Researcher: The target is a glycine zipper family protein from Algoriphagus, and the binder is a 66-residue minibinder with two helices.

Target sequence: MPFTPQTFRPSFEVNPKLAKAAHNLSSLLIAIGQKSITPGHEQKINEMVAGVNDFSSPDPELLKHLTSVQVGILKLLENDLQIVAKNHYQGQWLAIGMAAFGIPLGVAFGASLGNMAFMGLGLPIGMGIGIAVGTAKDTQALQEGRQLNWISK

Starting binder sequence: SDDDLTPNEKRRKWYRKNLKMLQKIKKDVEEELATGKPTAIERFILELALKNAKKVIKWLKEMLAQ

A model of the two together, with the target as the first chain:
Amino acid sequence: MPFTPQTFRPSFEVNPKLAKAAHNLSSLLIAIGQKSITPGHEQKINEMVAGVNDFSSPDPELLKHLTSVQVGILKLLENDLQIVAKNHYQGQWLAIGMAAFGIPLGVAFGASLGNMAFMGLGLPIGMGIGIAVGTAKDTQALQEGRQLNWISK
Amino acid sequence: SDDDLTPNEKRRKWYRKNLKMLQKIKKDVEEELATGKPTAIERFILELALKNAKKVIKWLKEMLAQ
Repeated sequence: MPFTPQTFRPSFEVNPKLAKAAHNLSSLLIAIGQKSITPGHEQKINEMVAGVNDFSSPDPELLKHLTSVQVGILKLLENDLQIVAKNHYQGQWLAIGMAAFGIPLGVAFGASLGNMAFMGLGLPIGMGIGIAVGTAKDTQALQEGRQLNWISK
Repeated sequence: SDDDLTPNEKRRKWYRKNLKMLQKIKKDVEEELATGKPTAIERFILELALKNAKKVIKWLKEMLAQ
């Protein structure tokens, strides 16, 4: 499904961060085009890209806008269609595993043993659990056809 | 500063911070186990933390190599 192409800007030739952000967005749109999405979602994505093309501020603000549009598109896909980039759940669940398991286990170790030096040992354990859970969810997304062939660079 | 970072750059910075933290934990746990001083239950917890630290360090290195 075709999306509105990004407008060429001379600053893309001399600003590497800006060029990379524009390339990341372009590659994301190509990856989305390989999925079946509704015309309503296509329209929303096209409106976001058109907003990038109409953006008339200096390069630092344009960079922020490009990256915010990329994030907005990814949030739209996940929230409405459960479509995610590669490794999405692994990264998400690394952080969740730290908070939900690692910190509570560390507190329990320190308190039970009367030695607060043990508190930090919960973190690797919780993170390991998190990666295992996130890997299972990423595998499920791939198996169900909900994973984009895309990683942000 | 963080205001200049893209979301991917922020995520990679966070991964590097956790990699450094876990490498320190791994080293400290290896040294403690080598002393022979930990009790049986302490040794179990230290070994479990070491196993998971190695696993997460490997994962972080793989993500950062992408």

What is the site like?

Modeller: It is mostly helical and largely hydrophobic, including a glycine-rich stretch from target Phe118 to Ile131, with some polar and charged residues elsewhere. All the structures and outcomes we discuss are computed predictions, and none is an experimental measurement.

Researcher: Each variant is compared with the baseline, the best design so far. What does alanine 53 to valine do, in the binder's second helix?

Modeller: The starting design has no reliable placement on the target, so Ala53 has no known partners. The variant ranks lower. Its placement is also uncertain, so contacts cannot explain the drop, though valine generally suits helices less well than alanine.

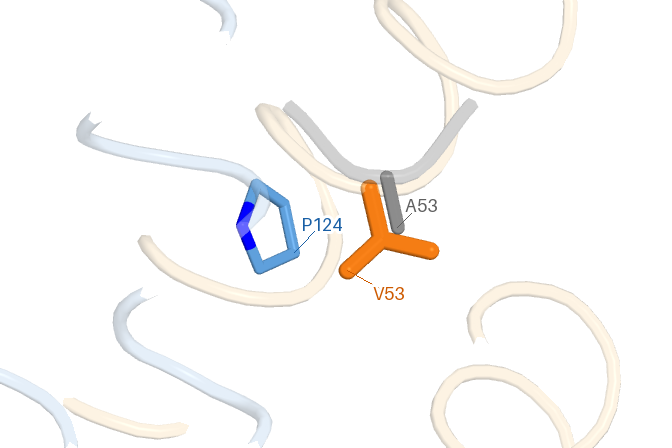
Binder alanine 53 to valine near target Pro124, with the old side chain gray, the new one orange and target residues blue. Only one of the repeated predictions is pictured each time, with dashes for its possible hydrogen bonds; the discussion ignores those that don't recur across predictions.

Researcher: What about leucine 48 to glutamate, on the same helix?

Modeller: Leu48 likewise has no contacts we can trust. The ranking hardly moves, and the baseline stays. Glu48 rests against target Ile125, perhaps through the carbon portion of its side chain, without an overall gain.

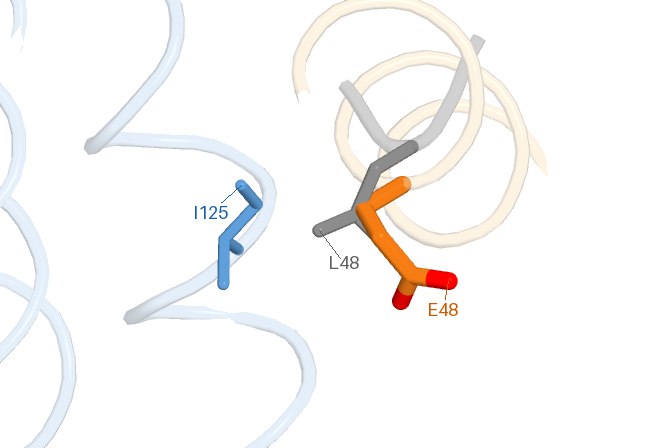
Binder leucine 48 to glutamate, with target Ile125.

Researcher: And valine 56 to phenylalanine, further along that helix?

Modeller: The partners of Val56 are undefined, and the mutation is predicted to diminish binding. No dependable arrangement emerges with the larger aromatic ring either, so the cause is unclear.

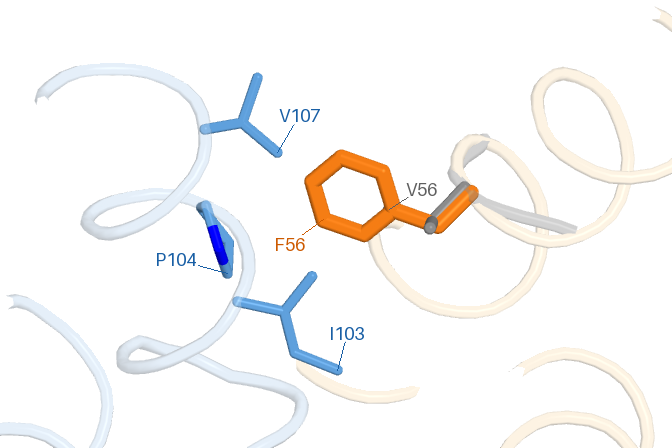
Binder valine 56 to phenylalanine, with the old binder overlaid on the new pose beside target Ile103, Pro104 and Val107.

Researcher: Lysine 55 to glutamine removes a charge next door. What happens?

Modeller: Lys55 cannot be placed against the target in the baseline. This variant ranks about the same and is not kept. Gln55 makes no consistent contact with the target, which may be why it adds little.

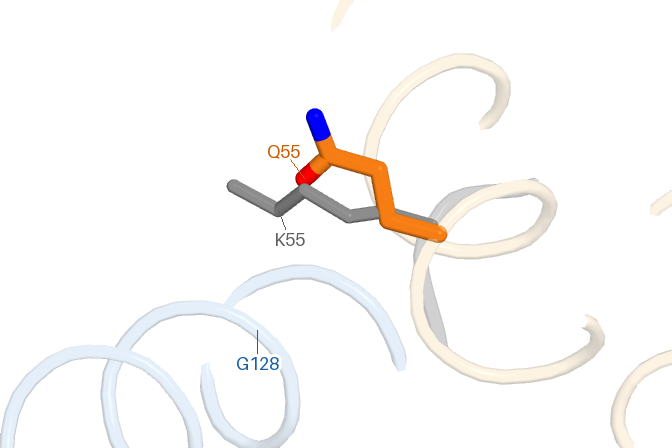
Binder lysine 55 to glutamine, with target Gly128.

Researcher: How does threonine 6 to aspartate fare, in the loop before the first helix?

Modeller: What Thr6 touches is unknown in this baseline. With aspartate the design ranks lower, and its position on the target remains unresolved, leaving no contact to blame.

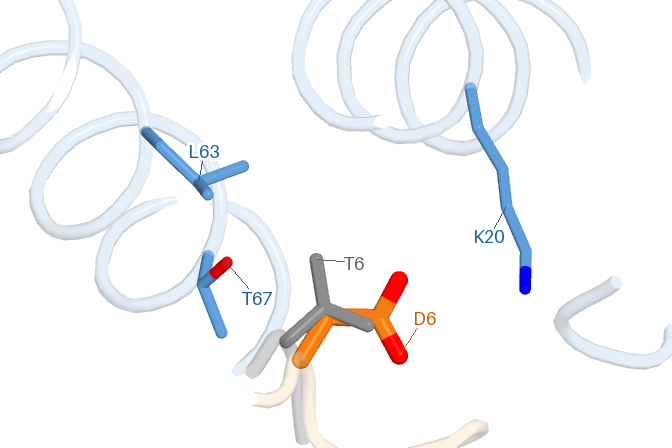
Binder threonine 6 to aspartate, with target Lys20, Leu63 and Thr67.

Researcher: And leucine 22 to tyrosine, within the first helix?

Modeller: Leu22 has no assignable partners here. Tyrosine is predicted to diminish binding. Its bulky ring might be hard to accommodate, but without a trustworthy complex that is only a guess.

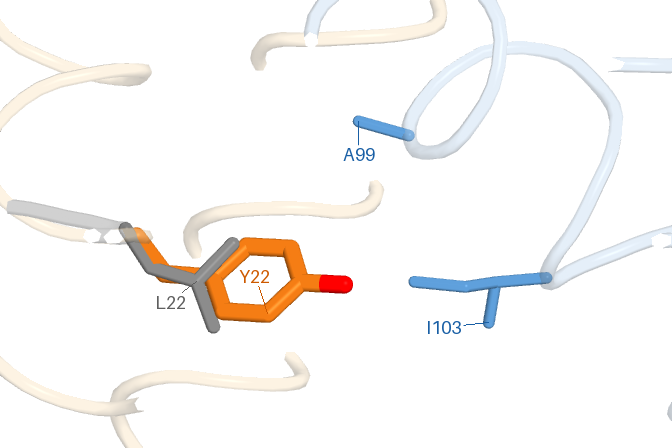
Binder leucine 22 to tyrosine, with the old binder overlaid on the new pose beside target Ala99 and Ile103.

Researcher: What does alanine 49 to serine do, in the second helix?

Modeller: Ala49 also lacks defined contacts. This variant ranks far higher and becomes the baseline. Ser49 hydrogen bonds to the backbone of target Leu121 and nestles against Leu121 and Ile125. Glycine-rich helices leave their backbone relatively accessible, so a small side chain with a hydroxyl can find a polar partner on an otherwise greasy surface. That bond plausibly helps settle the binder in place.

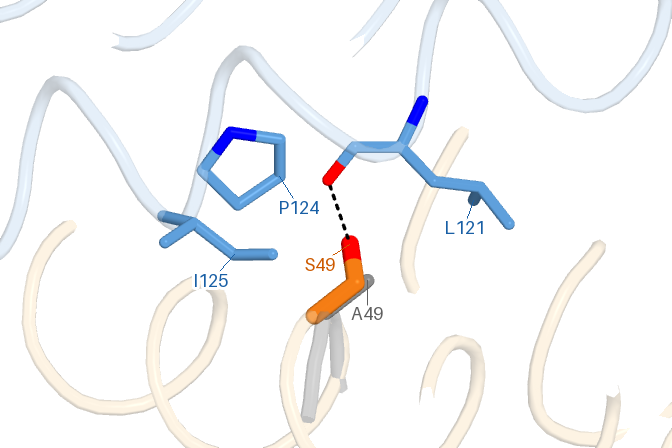
Binder alanine 49 to serine, with target Leu121, Pro124 and Ile125.

Researcher: With Ser49 carried forward, what about glutamate 42 to tyrosine, earlier in that helix?

Modeller: Glu42 lies against target Phe118. The mutation is predicted to boost binding greatly, and it joins Ser49 in the baseline. Tyr42 keeps the Phe118 contact and also reaches target Leu113. An aromatic ring probably covers this hydrophobic patch better than a carboxylate, which is costly to shield from water.

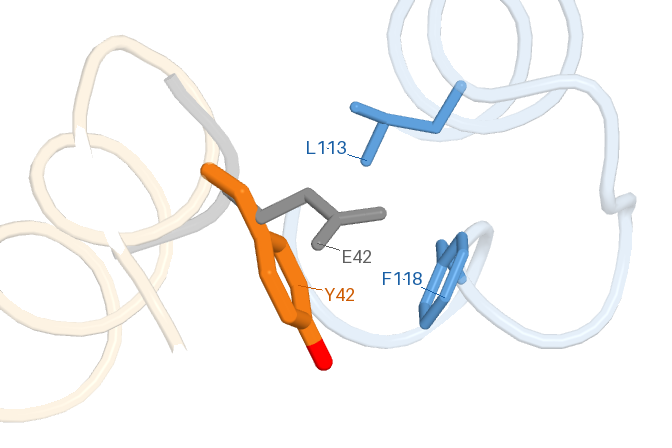
Binder glutamate 42 to tyrosine, with target Leu113 and Phe118.

Researcher: On that baseline, how does alanine 53 to isoleucine fare?

Modeller: Ala53 now sits against target Pro124. The variant ranks lower. Ile53 still meets Pro124, but binder Ile25 loses its own contact with that proline. The larger, branched side chain may crowd a close fit or suit the helix poorly, and either would agree with the earlier valine result.

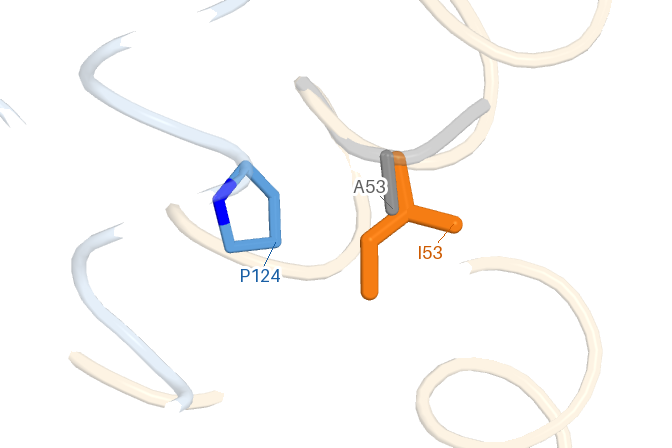
Binder alanine 53 to isoleucine, with target Pro124.

Researcher: What happens with leucine 22 to proline?

Modeller: In this baseline, Leu22 touches target Pro124 and Met127. Proline is predicted to diminish binding sharply. Pro22 has no stable target contact, binder Tyr15 loses target Leu94, and binder Val56 loses target Ile131. Binder Thr6 shifts from target Thr67 to Lys17, while binder Met21 picks up target Pro124. Proline lacks the backbone amide hydrogen that a helix relies on, so it probably distorts the first helix and disturbs distant contacts.

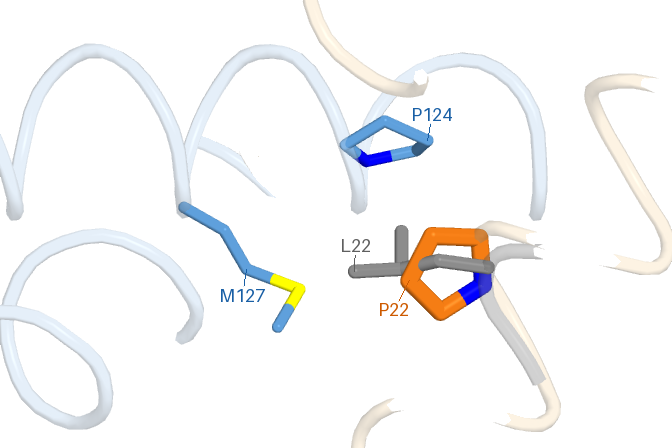
Binder leucine 22 to proline, with target Pro124 and Met127.

Researcher: And serine 49 to leucine?

Modeller: Ser49 bonds to the backbone of target Leu121 and touches Leu121 and Ile125. With leucine, the design ranks far lower. Leu49 contacts target Leu121 and Pro124, but the hydrogen bond is gone. Binder Tyr42 also loses target Phe118, and binder Ile45 and Leu46 both lose target Leu121. The extra bulk probably wedges the surfaces apart, although this mutation cannot separate the effect of size from that of the missing hydroxyl.

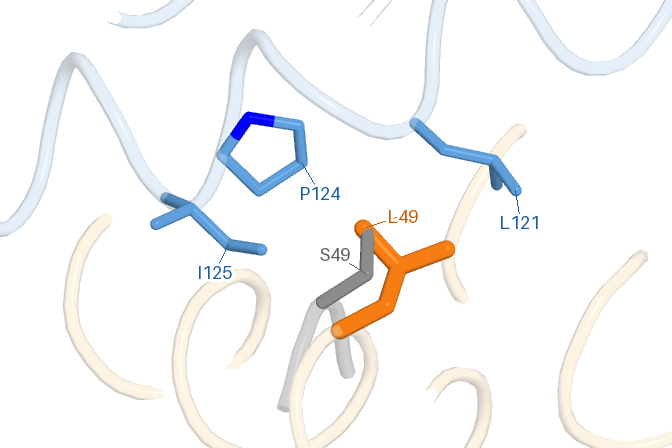
Binder serine 49 to leucine, with target Leu121, Pro124 and Ile125.

Researcher: Aspartate 3 to lysine reverses a charge in the binder's opening loop. What follows?

Modeller: Asp3 only grazes target Lys64. Predicted binding is essentially unchanged, so aspartate stays. Lys3 finds no lasting partner, which suggests that the original brush between opposite charges contributes little.

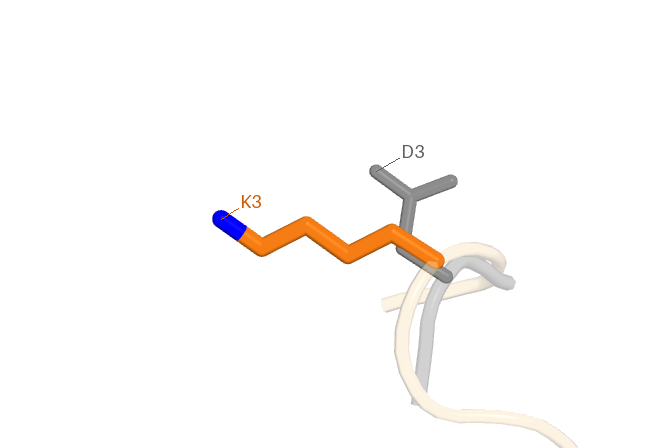
Binder aspartate 3 to lysine, with no target residue close enough to draw.

Researcher: What about isoleucine 25 to histidine, in the first helix?

Modeller: Ile25 rests on target Pro124. The variant ranks about level with the baseline and is not adopted. His25 keeps Pro124 and adds target Leu121, while binder Met21 loses target Leu123. The gain and the loss may offset each other.

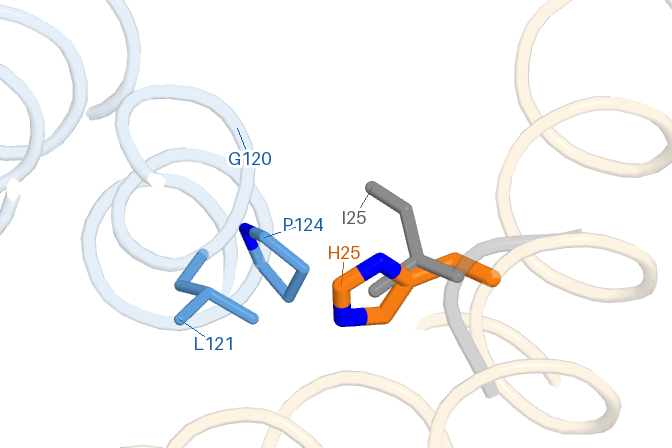
Binder isoleucine 25 to histidine, with target Gly120, Leu121 and Pro124.

Researcher: And glutamine 66 to isoleucine, at the binder's C-terminus?

Modeller: Gln66 lightly brushes target Asn87, Ile151 and Lys153. There is no appreciable change in rank, and the baseline holds. Ile66 settles against Ile151, a reasonable hydrophobic pairing, but a chain end may be too mobile to profit from it.

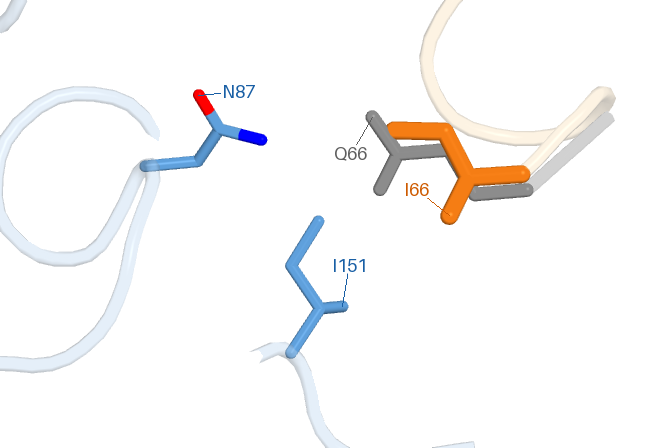
Binder glutamine 66 to isoleucine, with target Asn87 and Ile151.

Researcher: Back in the opening loop, what does aspartate 3 to glycine do?

Modeller: Asp3 has just its faint contact with target Lys64. Glycine ranks about the same and is not carried forward. Like lysine, it makes no persistent target contact, so this side chain appears dispensable to the interface.

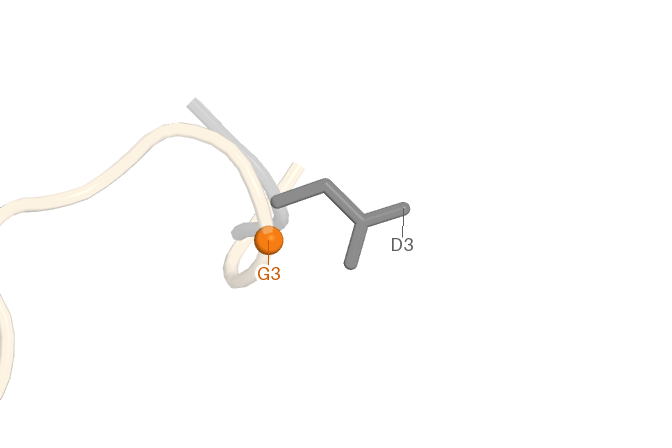
Binder aspartate 3 to glycine, with no target residue near enough to show.

Researcher: How about lysine 55 to glutamate, in the second helix?

Modeller: Lys55 does not consistently engage the target. Reversing its charge leaves predicted binding much as it is, and lysine remains. Glu55 is similarly unengaged. Together with the glutamine variant, this suggests that charge matters little here.

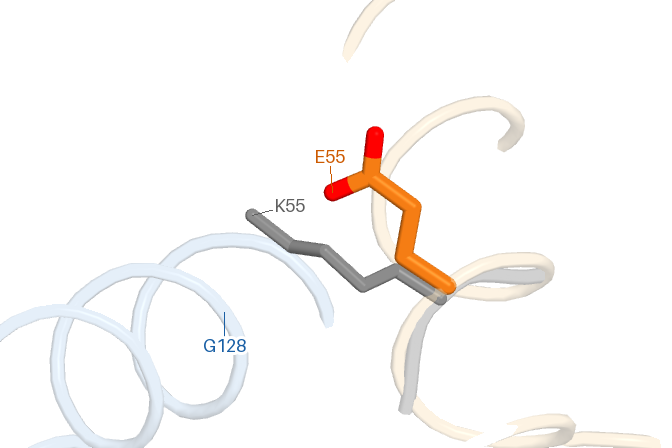
Binder lysine 55 to glutamate, with target Gly128.

Researcher: And methionine 21 to glutamate, in the first helix?

Modeller: Met21 leans on target Leu123. The variant roughly ties with the baseline, which is retained. Glu21 only skims Leu123, so that contact seems to be a minor one, perhaps exposed enough for a charge to stay in water.

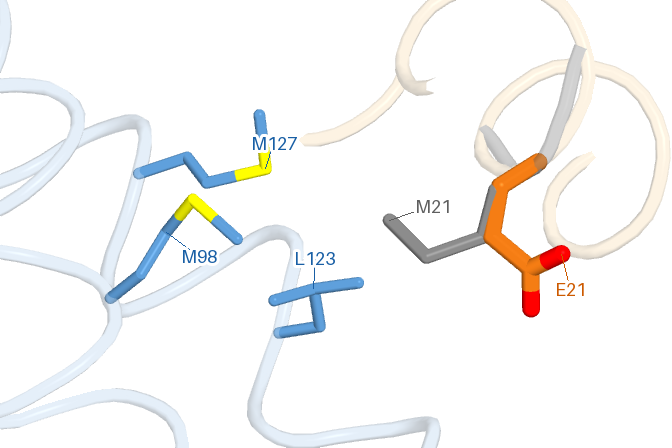
Binder methionine 21 to glutamate, with target Met98, Leu123 and Met127.

Researcher: What does leucine 22 to methionine do?

Modeller: Leu22 lies against target Pro124 and Met127. Methionine is predicted to be about neutral for binding, so leucine stays. Met22 preserves both contacts and extends to target Leu123. A flexible, helix-friendly hydrophobic residue of similar size appears to do the same job, and its added reach brings no clear benefit.

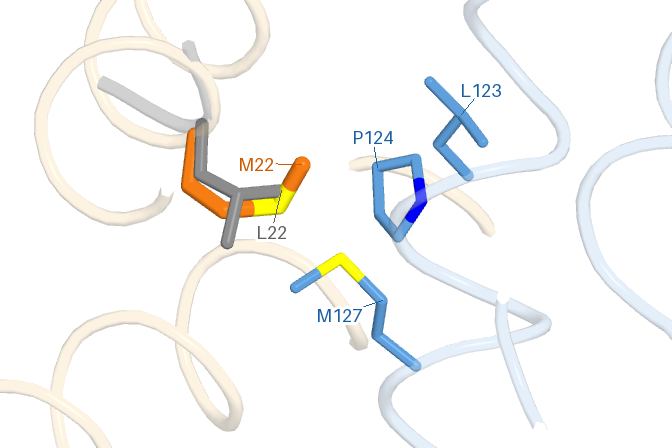
Binder leucine 22 to methionine, with target Leu123, Pro124 and Met127.

Researcher: And leucine 60 to isoleucine, in the second helix?

Modeller: Leu60 makes only glancing contact with target Leu94. The ranking is about the same, and the mutation is not kept. Ile60 has no regular target partner, so the lost contact probably carries little weight.

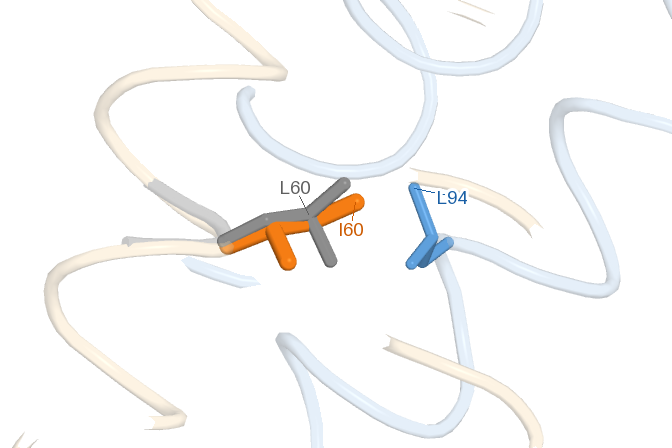
Binder leucine 60 to isoleucine, with target Leu94.

Researcher: Which design is best overall?

Modeller: The one combining alanine 49 to serine with glutamate 42 to tyrosine. It ranks far higher than the start, and its interface is predicted with confidence.

Final binder sequence: SDDDLTPNEKRRKWYRKNLKMLQKIKKDVEEELATGKPTAIYRFILELSLKNAKKVIKWLKEMLAQ

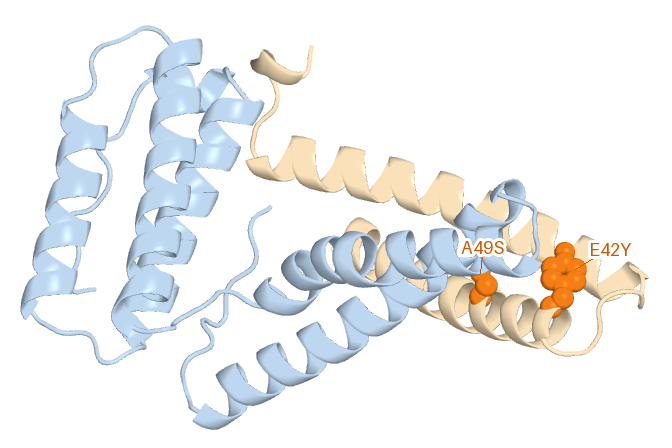
The whole final complex, with the target pale blue, the binder pale orange and the side chains that differ from the start, Tyr42 and Ser49, as orange spheres.

Researcher: What does this target want from a binder, then?

Modeller: The predictions favor helices that fit closely against its hydrophobic, glycine-rich stretch. The clearest preferences are a small hydrogen-bonding serine at binder position 49, facing the backbone of target Leu121, and an aromatic tyrosine at 42, covering target Leu113 and Phe118. Around target Pro124, they favor a small alanine at binder position 53 and leucine or methionine at 22.

In the modelled complex, binder Ile25, Ile45, Leu46, Leu48, Asn52 and Val56 fill out the packing along that stretch. Binder Trp14, Tyr15 and Trp59 gather around target Leu94, with Trp59 also hydrogen bonding to target Gln90. Binder Glu9 forms a salt bridge with target Lys17, and binder Asn8 bonds to the backbone of target Lys153. Most of these supporting roles are inferred from the structure alone.

Researcher: And what should a designer avoid?

Modeller: The predictions disfavor bulk at binder position 49, branched residues at 53 and proline at 22. Tyrosine at 22, phenylalanine at 56 and aspartate at 6 also rank lower, though that evidence comes only from the uncertainly placed starting design. The mutations at 3, 21, 25, 48, 55, 60 and 66 make little difference. Even on this greasy surface, the predictions favor a larger side chain only where there seems to be room, and small ones where the helices approach closely.